Mutational analysis of an antibody Fv modelled against a DUF1844 protein

The target is a DUF1844 domain-containing protein from Actinomycetota, with the sequence: MSNTPDPENSRTNKTNEAGQEKLAELDRLRNEILSSSPEIVIANHCFGLFELAAIYLSDSPPRLRDATLAIDALAGLAGSIKGRLGEYELEILDGISQLRLAFVQMSTLSTETAKTD

The starting binder is an antibody Fv, with these heavy and light variable domains: VH: EVQLQESGPSLVKPSQTLSLTCSVTGDSITNGYWSWIRKFPGNKLEYMGYIYLDGIKFYHPSLKSRISITRDTSKNQYYLQLNSVTTEDTATYYCASYKGEVWGAGTTVTVSS VL: DIVLTQSPATLSVTPGDSVSLSCRASQSVLHNLHWYQQKSHESPRLLIKYASTLHSGIPSRFSGSGSGTDFTLSINSVETEDFGMYFCQQALPFLNTFGGGTKLEIK

Here is the predicted structure of the unmutated complex.
């Protein structure tokens, strides 16, 4: 999760101190999430899936099967909570539509390149 | 080293279309997202939008009806079009990588009769 | 819509002073808060990403802290090249916004 601190890189001492520090970090993270709008937290996860799909589509050659998995996961997530993402919903749905169009374009270009080569 | 450079007119009349070009050297524009950002008089910054792949574009909601961001991979350039400009569109326009790691030098555009 | 409020609007200091610049979000942006410096007649320069991660090549006298709604950029022992504008940006996907900026100027 992008907002999780990484406690393991700075540990220098005894197991009991590491354990207490980790519990304090988990409490702080939990409280931070609970004080945040769930729409914002979930929209951030949707962006993670969007970025993943876009990365797969941008590879050379495009990783079309992997992109489809990411696009379908994002669309399923957004669809199951339709009407519940507030101000982010229209942008996420627009993003899904654009990913699907880009997928078709990348599929067509891959077929055309193979045909002419 | 990645470098970005804006080019285009410095003066545009109201109701016309503002068209800007960002030339990218040192990397291919097929690698990542590319954005347009503007700075108004008074030091207010506005994120206008970005492009990734020819079909993936996101625009600031207030600009959505009149903005277009496109690219030409053979020239390694991407473009801003802003239709129906008014004096409120007077700003310094920057191209930048999406995460803000590299910026162009900026180009000042005045919208005036 | 997420509004970022930076304070103070202007901060006058002497080189060698240590300073803190504030950015407050109208609602939580988690850790998706970035800091930029813009000197006169230059383009913005990324300093801090994700609230606290120092960008490559940025001097260690710069640091960022905070999460959620309250964020701080700190400069330990201000140098003469540090004077200029500082902007925060929330980069939650789909709805990017910038703060109004803080001007750091020589006293």
């Amino acid at each position: 999760m992008s907002n999780t601190p990484d406690p393991e890189n700075s540990r220098t001492n005894k197991t009991n101190e590491a354990g207490q520090e980790k519990l304090a970090e988990l409490d702080r993270l939990r409280n931070e999430i609970l004080s945040s709008s769930p729409e914002i937290v979930i929209a951030n996860h949707c962006f993670g899936l969007f970025e993943l799909a876009a990365i797969y589509l941008s590879d050379s050659p495009p990783r079309l099967r992997d992109a489809t998995l990411a696009i379908d996961a994002l669309a399923g997530l957004a669809g199951s909570i339709k009407g519940r993402l507030g101000e982010y919903e229209l942008e996420i749905l627009d993003g899904i539509s654009q990913l699907r169009l880009a997928f078709v374009q990348m599929s067509t270009l891959s077929t055309e390149t193979a045909k002419t080569d | 080293e990645v470098q970005l450079q804006e080019s285009g007119p410095s003066l545009v009349k109201p109701s016309q279309t503002l068209s800007l070009t960002c030339s990218v050297t040192g990397d291919s524009i097929t690698n990542g997202y590319w954005s347009w950002i503007r700075k108004f008089p008074g030091n207010k910054l506005e994120y206008m939008g970005y492009i990734y792949l020819d079909g993936i574009k996101f625009y600031h909601p207030s600009l959505k009806s009149r903005i277009s961001i496109t690219r030409d991979t053979s020239k390694n350039q991407y473009y801003l079009q802003l239709n129906s400009v008014t004096t409120e569109d007077t700003a310094t326009y920057y191209c930048a990588s999406y995460k803000g790691e590299v910026w162009g030098a900026g180009t000042t555009v005045t919208v005036s009769s | 819509d997420i509004v970022l409020t930076q304070s103070p609007a202007t901060l006058s200091v002497t080189p060698g002073d240590s300073v803190s610049l504030s950015c407050r979000a109208s609602q939580s942006v988690l850790h998706n808060l970035h800091w930029y410096q813009q000197k006169s007649h230059e383009s913005p320069r990324l300093l801090i990403k994700y609230a606290s991660t120092l960008h490559s090549g940025i001097p260690s006298r710069f640091s960022g802290s905070g999460s959620g709604t309250d964020f701080t950029l700190s400069i330990n022992s201000v140098e003469t090249e540090d004077f200029g504008m500082y902007f925060c940006q929330q980069a939650l996907p789909f709805l990017n916004t910038f703060g109004g900026g803080t001007k750091l100027e020589i006293k």

Residues are numbered sequentially along each chain, not by an antibody scheme. The site is largely helical. Heavy CDR2 lies against target Phe50, Ala54, Leu57, Ser58 and Ala102, while light CDR3 meets target Phe47, Phe50 and Glu91. Light CDR1 covers target Ile40 and Val41 and forms hydrogen bonds with target Ser36 and Asn44.

All structures and binding outcomes described here are computational estimates, and none has been measured. Each mutant is built from the running best, initially the starting Fv, and replaces it only if predicted to bind better.

For the heavy Tyr98Leu mutant, the predicted strength of binding stays about the same. The CDR3 tyrosine rests against target Phe47, whereas leucine finds no lasting partner. Heavy Tyr52 also loses its hydrogen bond to the backbone of target Ala54, and light Leu30 exchanges target Ile40 for Glu32. The ring's contact with target Phe47 appears dispensable in this background, but with nothing gained, tyrosine stays.

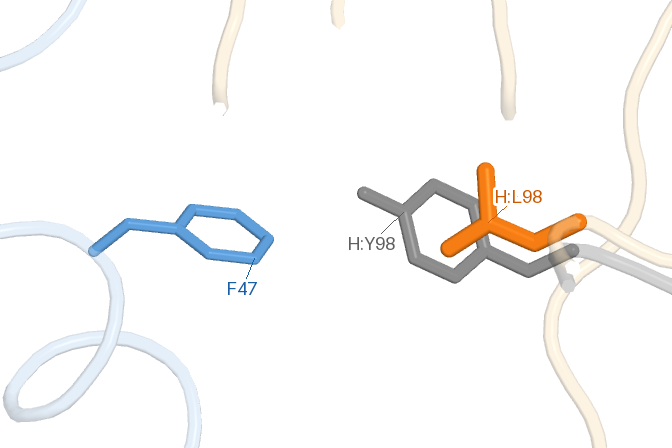
Heavy Tyr98Leu beside target Phe47, with the old side chain in gray, the new one in orange and the target in blue. In every panel, a dashed line is a polar contact in that particular model; only those that persist from model to model count as bonds in the text.

Once heavy Gly55Pro is introduced, the Fv is predicted to be neither a tighter nor a weaker binder. Glycine only grazes target Gln98 and Gln105, while proline lies against target Leu101 and Ala102. The hydrogen bond to target Glu32 passes from light Ser67 to light His31. The added nonpolar contact may be worth little, or may be offset by proline's constraint on the CDR2 backbone.

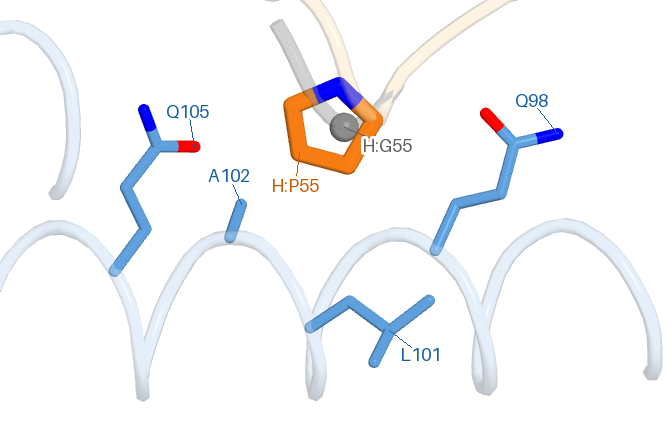
Heavy Gly55Pro with target Gln98, Leu101, Ala102 and Gln105.

The computed verdict on heavy Tyr52Trp is beneficial, and this mutant becomes the running best. The CDR2 tyrosine packs against target Ala54 and Ser58 and hydrogen bonds to both, to Ala54 through the backbone. Tryptophan keeps the bond to Ser58 and spreads across target Glu51, Ala54 and Ile55. Its broader ring plausibly covers enough of the helix to repay the lost bond. Further away, light Leu92 gains target Phe47, light His31 replaces light Ser67 in bonding to target Glu32, and light Asp1 loses its backbone bond to target Glu87.

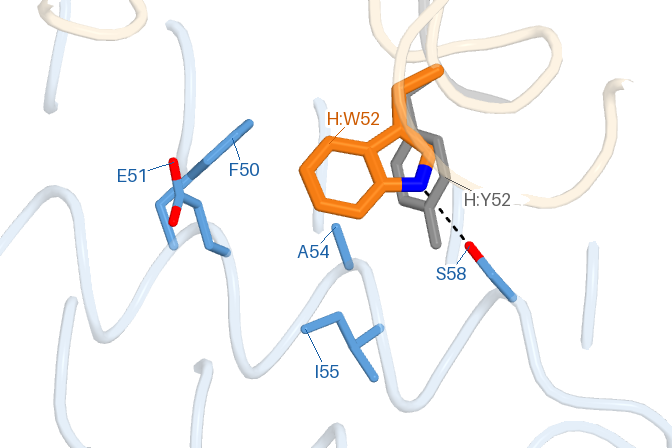
Heavy Tyr52Trp with target Phe50, Glu51, Ala54, Ile55 and Ser58.

As for heavy Leu53Phe, the Fv ends up binding worse in the model. Both side chains lie against target Leu57 and Ser58, and the only addition is contact between heavy Ile56 and target Gln98. The ring reaches no new partner, but the contacts do not explain the decline.

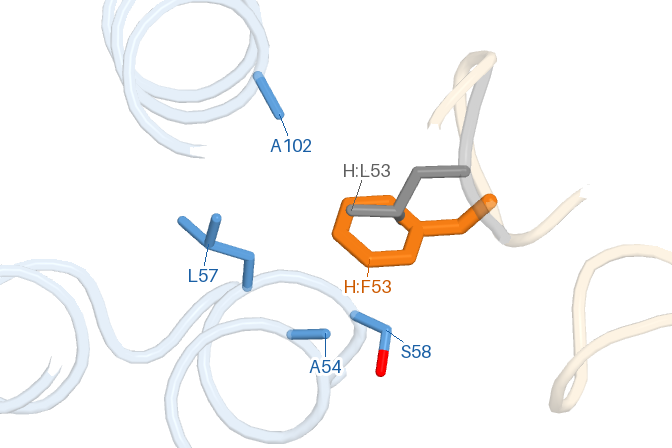
Heavy Leu53Phe with target Ala54, Leu57, Ser58 and Ala102.

For the light Leu30His mutant, the expected strength of binding shrinks greatly. In the running best, this CDR1 leucine covers target Ile40, Val41 and Asn44. With histidine the complex cannot be modelled reliably, so new contacts cannot be assigned. A polar ring is probably a poor match for a patch formed mainly of aliphatic side chains.

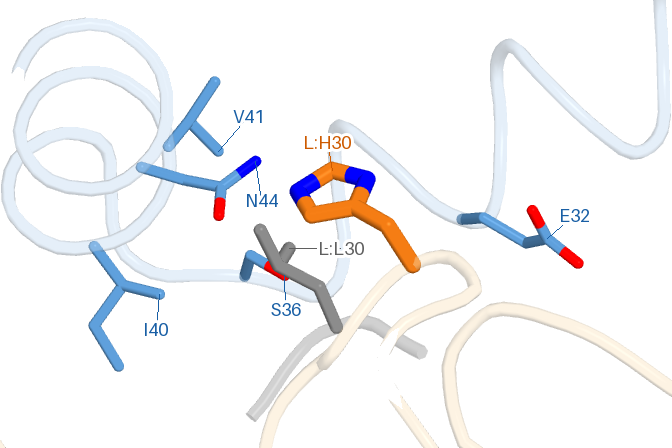
Light Leu30His with target Glu32, Ser36, Ile40, Val41 and Asn44.

Once heavy Phe58His is introduced, the Fv is predicted to become a much weaker binder. The CDR2 phenylalanine sits against target Phe50 and Gln98, and histidine gives up both for a hydrogen bond to target Glu91. Light Asp1 regains its backbone bond to target Glu87, but light Leu30 leaves target Ile40 and Val41. The new polar bonds seem a poor exchange for hydrophobic packing on both chains.

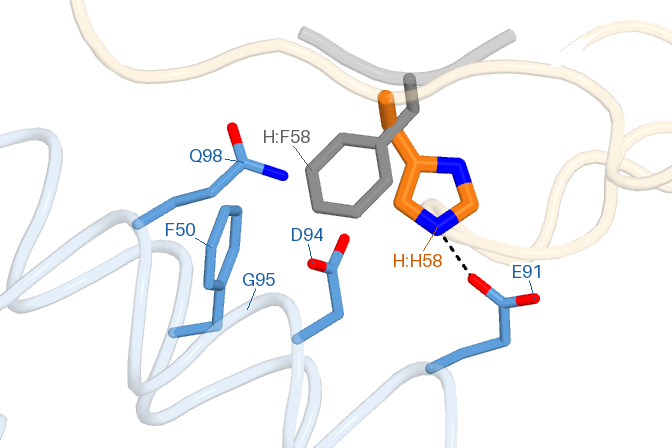
Heavy Phe58His with target Phe50, Glu91, Asp94, Gly95 and Gln98.

Light Leu30Val is computed to be strongly detrimental. Leucine's packing against target Ile40, Val41 and Asn44 gives way to a complex with no dependable arrangement. Valine is also nonpolar, but it is shorter and branches closer to the backbone. Taken with the histidine mutant, this suggests that the patch needs reach and shape as well as hydrophobicity.

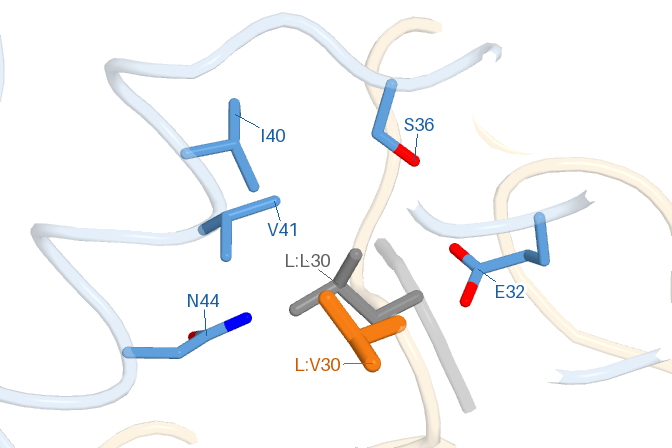
Light Leu30Val with target Glu32, Ser36, Ile40, Val41 and Asn44.

As for light Leu30Thr combined with light Phe94Val, the Fv is expected to bind far worse. Beforehand, the leucine covers target Ile40, Val41 and Asn44, and the CDR3 phenylalanine meets target Phe47, Phe50, Glu91 and Ile92. The double mutant cannot be placed on the target with confidence. Both mutations remove nonpolar surface, and this mutant alone cannot apportion the loss between them.

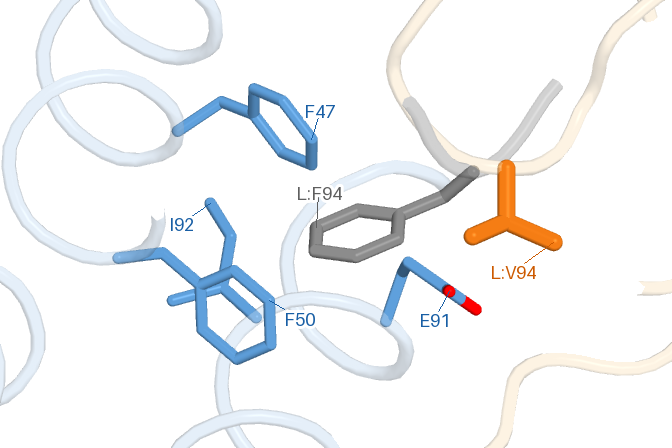
Light Phe94Val from the double mutant, with target Phe47, Phe50, Glu91 and Ile92.

For the heavy Ile56Ser mutant, modelled binding strength falls steeply. The CDR2 isoleucine spans target Phe50 and Ala102, whereas the serine mutant yields no trustworthy complex. A small hydroxyl-bearing side chain presumably cannot fill the nonpolar space between those residues.

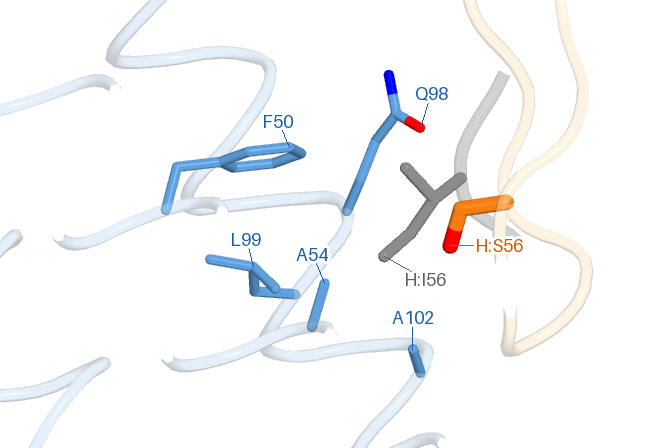
Heavy Ile56Ser laid onto the pose of the running best, with target Phe50, Ala54, Gln98, Leu99 and Ala102.

With heavy Thr30Leu introduced, the Fv becomes a far weaker binder by prediction. The CDR1 threonine only brushes target Ser58, and leucine holds no consistent contact. Elsewhere, heavy Leu53 loses target Leu57, light Leu92 loses target Phe47, and light His31 loses its bond to target Glu32. There are also gains, including a hydrogen bond from heavy Tyr33 to target Glu51. The effect may be indirect, since the contacts of the mutated residue do not account for its size.

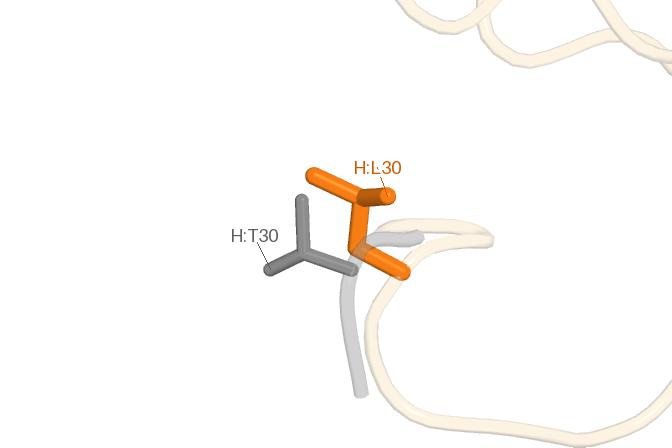
Heavy Thr30Leu, with no target residue near enough to be drawn.

The predicted verdict on heavy Ile56Thr is severely detrimental. Where isoleucine bridges target Phe50 and Ala102, threonine leaves the placement of the Fv uncertain. Threonine preserves the branch at the beta carbon but is shorter and polar. Since serine fares similarly, nonpolar bulk is the likely requirement, and branching alone seems insufficient.

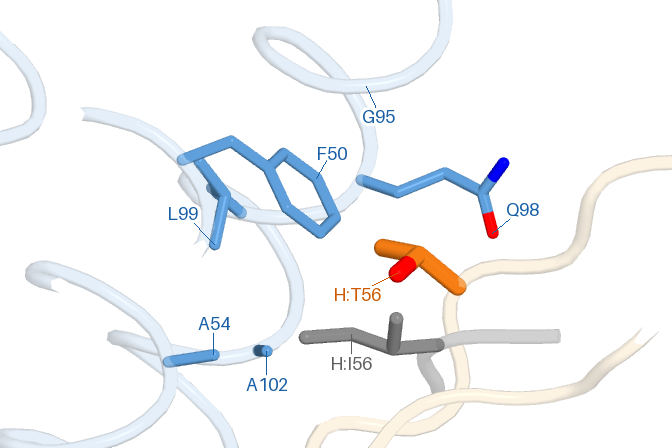
Heavy Ile56Thr with target Phe50, Ala54, Gly95, Gln98, Leu99 and Ala102.

As for heavy Asp54Met, the Fv ends up with poorer predicted binding. The CDR2 aspartate scarcely reaches target Gln105, while methionine extends onto target Ala102 and Met106. Heavy Tyr33 and light Asp1 gain hydrogen bonds, but heavy Leu53 shifts from target Leu57 to Ala54, and light Asn32 loses its bond to target Asn44. The added packing may cost more in disturbed contacts than it returns.

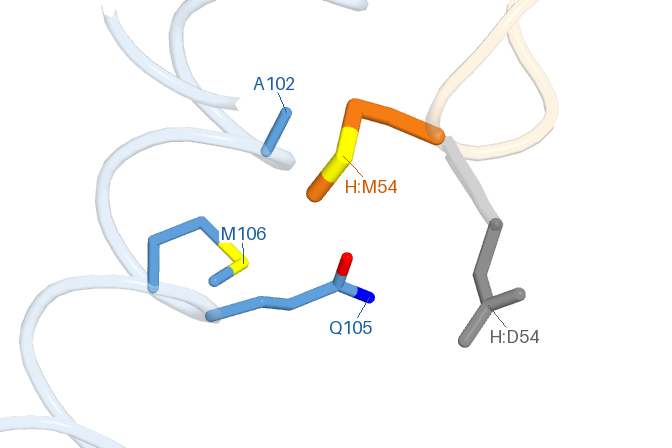
Heavy Asp54Met with target Ala102, Gln105 and Met106.

For the heavy Lys99Gly mutant, the computed strength of binding drops sharply. This CDR3 lysine has no persistent target contact in the running best, yet without it no reliable complex emerges. Direct contacts therefore offer no explanation. Glycine may loosen the short loop, or the positive charge may matter near a site that carries several acidic residues.

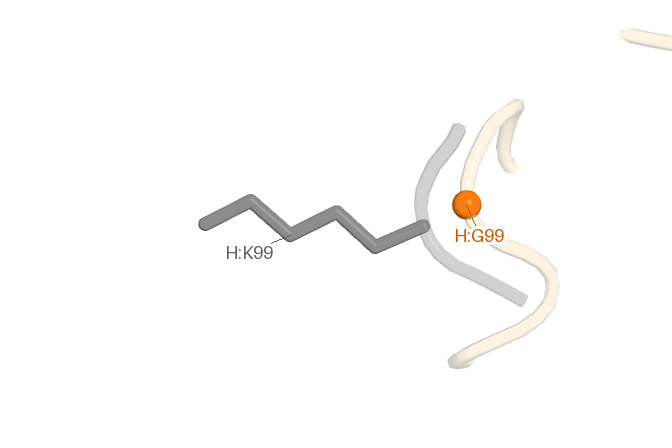
Heavy Lys99Gly, with no target residue within drawing distance.

Once light Pro93Gly is introduced, the Fv is predicted to become a tighter binder, and the mutation joins heavy Tyr52Trp in the running best. Proline lies against target Phe47, whereas glycine only skims target Phe47 and Glu91. The gains appear elsewhere: neighbouring light Leu92 trades target Ile40 for Asn44 and Tyr88, and heavy Ile56 reaches target Gln98. A freer CDR3 backbone may let the loop settle more favorably. The improvement comes despite the loss of a salt bridge between heavy Lys64 and target Glu91 and of the bond between light His31 and target Glu32.

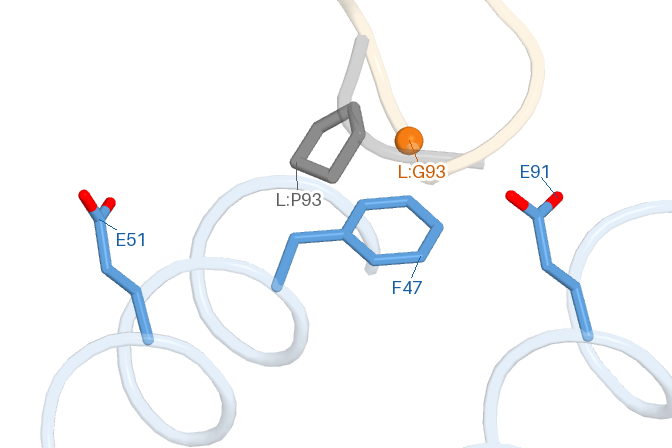
Light Pro93Gly with target Phe47, Glu51 and Glu91.

Light Phe94Ile is computed to be detrimental. Phenylalanine now packs against target Phe47, Phe50, Glu91 and Gly95, with a backbone hydrogen bond to Glu91. Isoleucine keeps all of this except Gly95, which heavy Phe58 takes up. However, light Leu92 loses target Phe47, and heavy Tyr98 loses a hydrogen bond to target Glu51. A flat ring probably fits the aromatic patch, and supports the surrounding contacts, better than a branched aliphatic group.

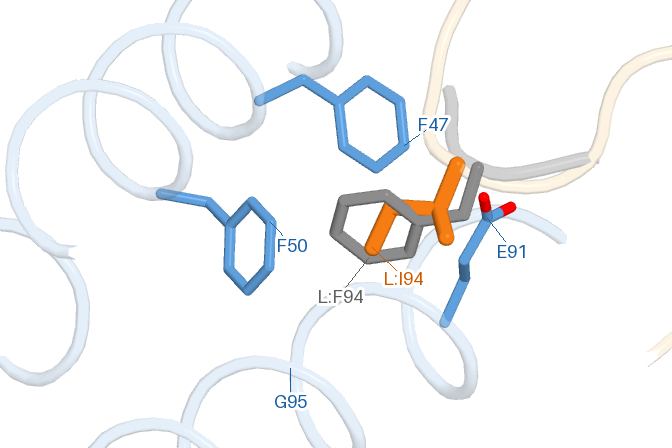
Light Phe94Ile with target Phe47, Phe50, Glu91 and Gly95.

As for light Phe94Val on its own, the Fv is expected to bind worse. Valine retains target Phe47 and Glu91 and the backbone bond, but falls short of target Phe50 and Gly95. Light Leu92 again loses target Phe47, consistent with a need for the ring. The penalty is milder than in the earlier double mutant, which hints that light Leu30Thr contributes there, although the backgrounds differ at light position 93.

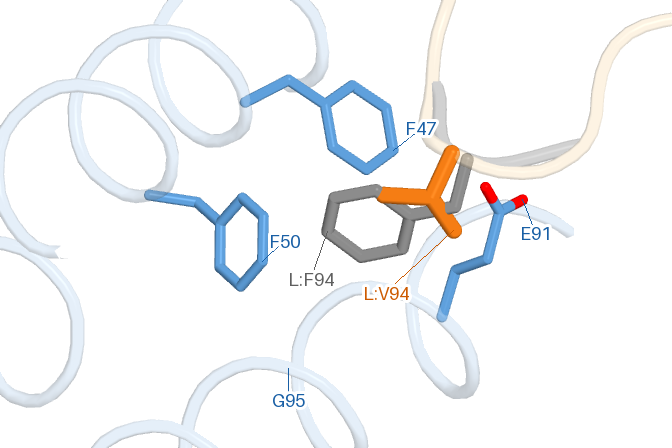
Light Phe94Val with target Phe47, Phe50, Glu91 and Gly95.

The modelled verdict on heavy Gly55Ala together with light Leu95Ile is beneficial, and both enter the running best. Alanine replaces glycine's faint contact with target Gln98 and Gln105 by packing against target Leu101 and Ala102. At light position 95, a backbone hydrogen bond to target Glu91 dwindles to a marginal contact, while light His31 recovers its bond to target Glu32. A methyl group suits the nonpolar surface that alanine meets, but proline reaches the same residues without benefit in the starting Fv. Neither mutation is tested alone, so neither can be credited.

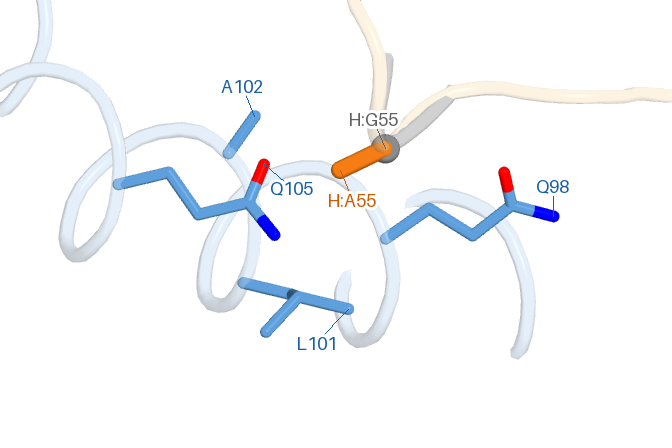
Heavy Gly55Ala with target Gln98, Leu101, Ala102 and Gln105.

The best design overall carries heavy Tyr52Trp and Gly55Ala with light Pro93Gly and Leu95Ile. It is predicted to bind far better than the starting Fv, and its interface is modelled with confidence.

Its sequence is: VH: EVQLQESGPSLVKPSQTLSLTCSVTGDSITNGYWSWIRKFPGNKLEYMGYIWLDAIKFYHPSLKSRISITRDTSKNQYYLQLNSVTTEDTATYYCASYKGEVWGAGTTVTVSS VL: DIVLTQSPATLSVTPGDSVSLSCRASQSVLHNLHWYQQKSHESPRLLIKYASTLHSGIPSRFSGSGSGTDFTLSINSVETEDFGMYFCQQALGFINTFGGGTKLEIK

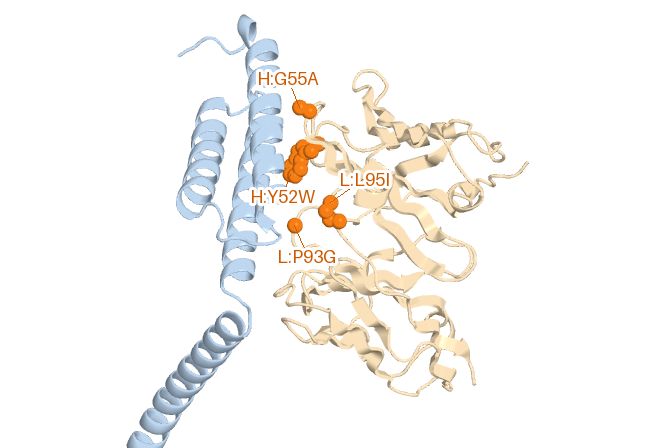
The whole final complex, with the target in pale blue, the binder in pale orange and the side chains that differ from the start as orange spheres.

The predictions favor a binder that covers this helical site with closely fitted nonpolar side chains from both chains. In heavy CDR2, they favor a broad tryptophan at position 52, lying over target Glu51, Ala54 and Ile55 and bonding to Ser58. They also favor leucine at heavy 53 against target Leu57, isoleucine at heavy 56 between target Phe50 and Ala102, and phenylalanine at heavy 58 against target Phe50. On the light chain, they favor leucine at position 30 over target Ile40 and Val41, and phenylalanine at 94 against target Phe47 and Phe50, preceded by a flexible glycine at 93. Alanine at heavy 55 and isoleucine at light 95 are supported only as a pair.

Polar contacts surround this core in the final model. Heavy Tyr98 hydrogen bonds to target Glu51, with which heavy Lys99 forms a salt bridge, and light CDR1 bonds to target Glu32, Ser36, Asn44, Glu87 and Tyr88. The predictions disfavor polar or shortened side chains at light 30 and heavy 56, histidine at heavy 58, and smaller aliphatic residues at light 94. They also disfavor phenylalanine at heavy 53, methionine at heavy 54, leucine at heavy 30 and glycine at heavy 99. Added contact is thus no guarantee of better predicted binding, and a residue that makes little contact is not necessarily free to change.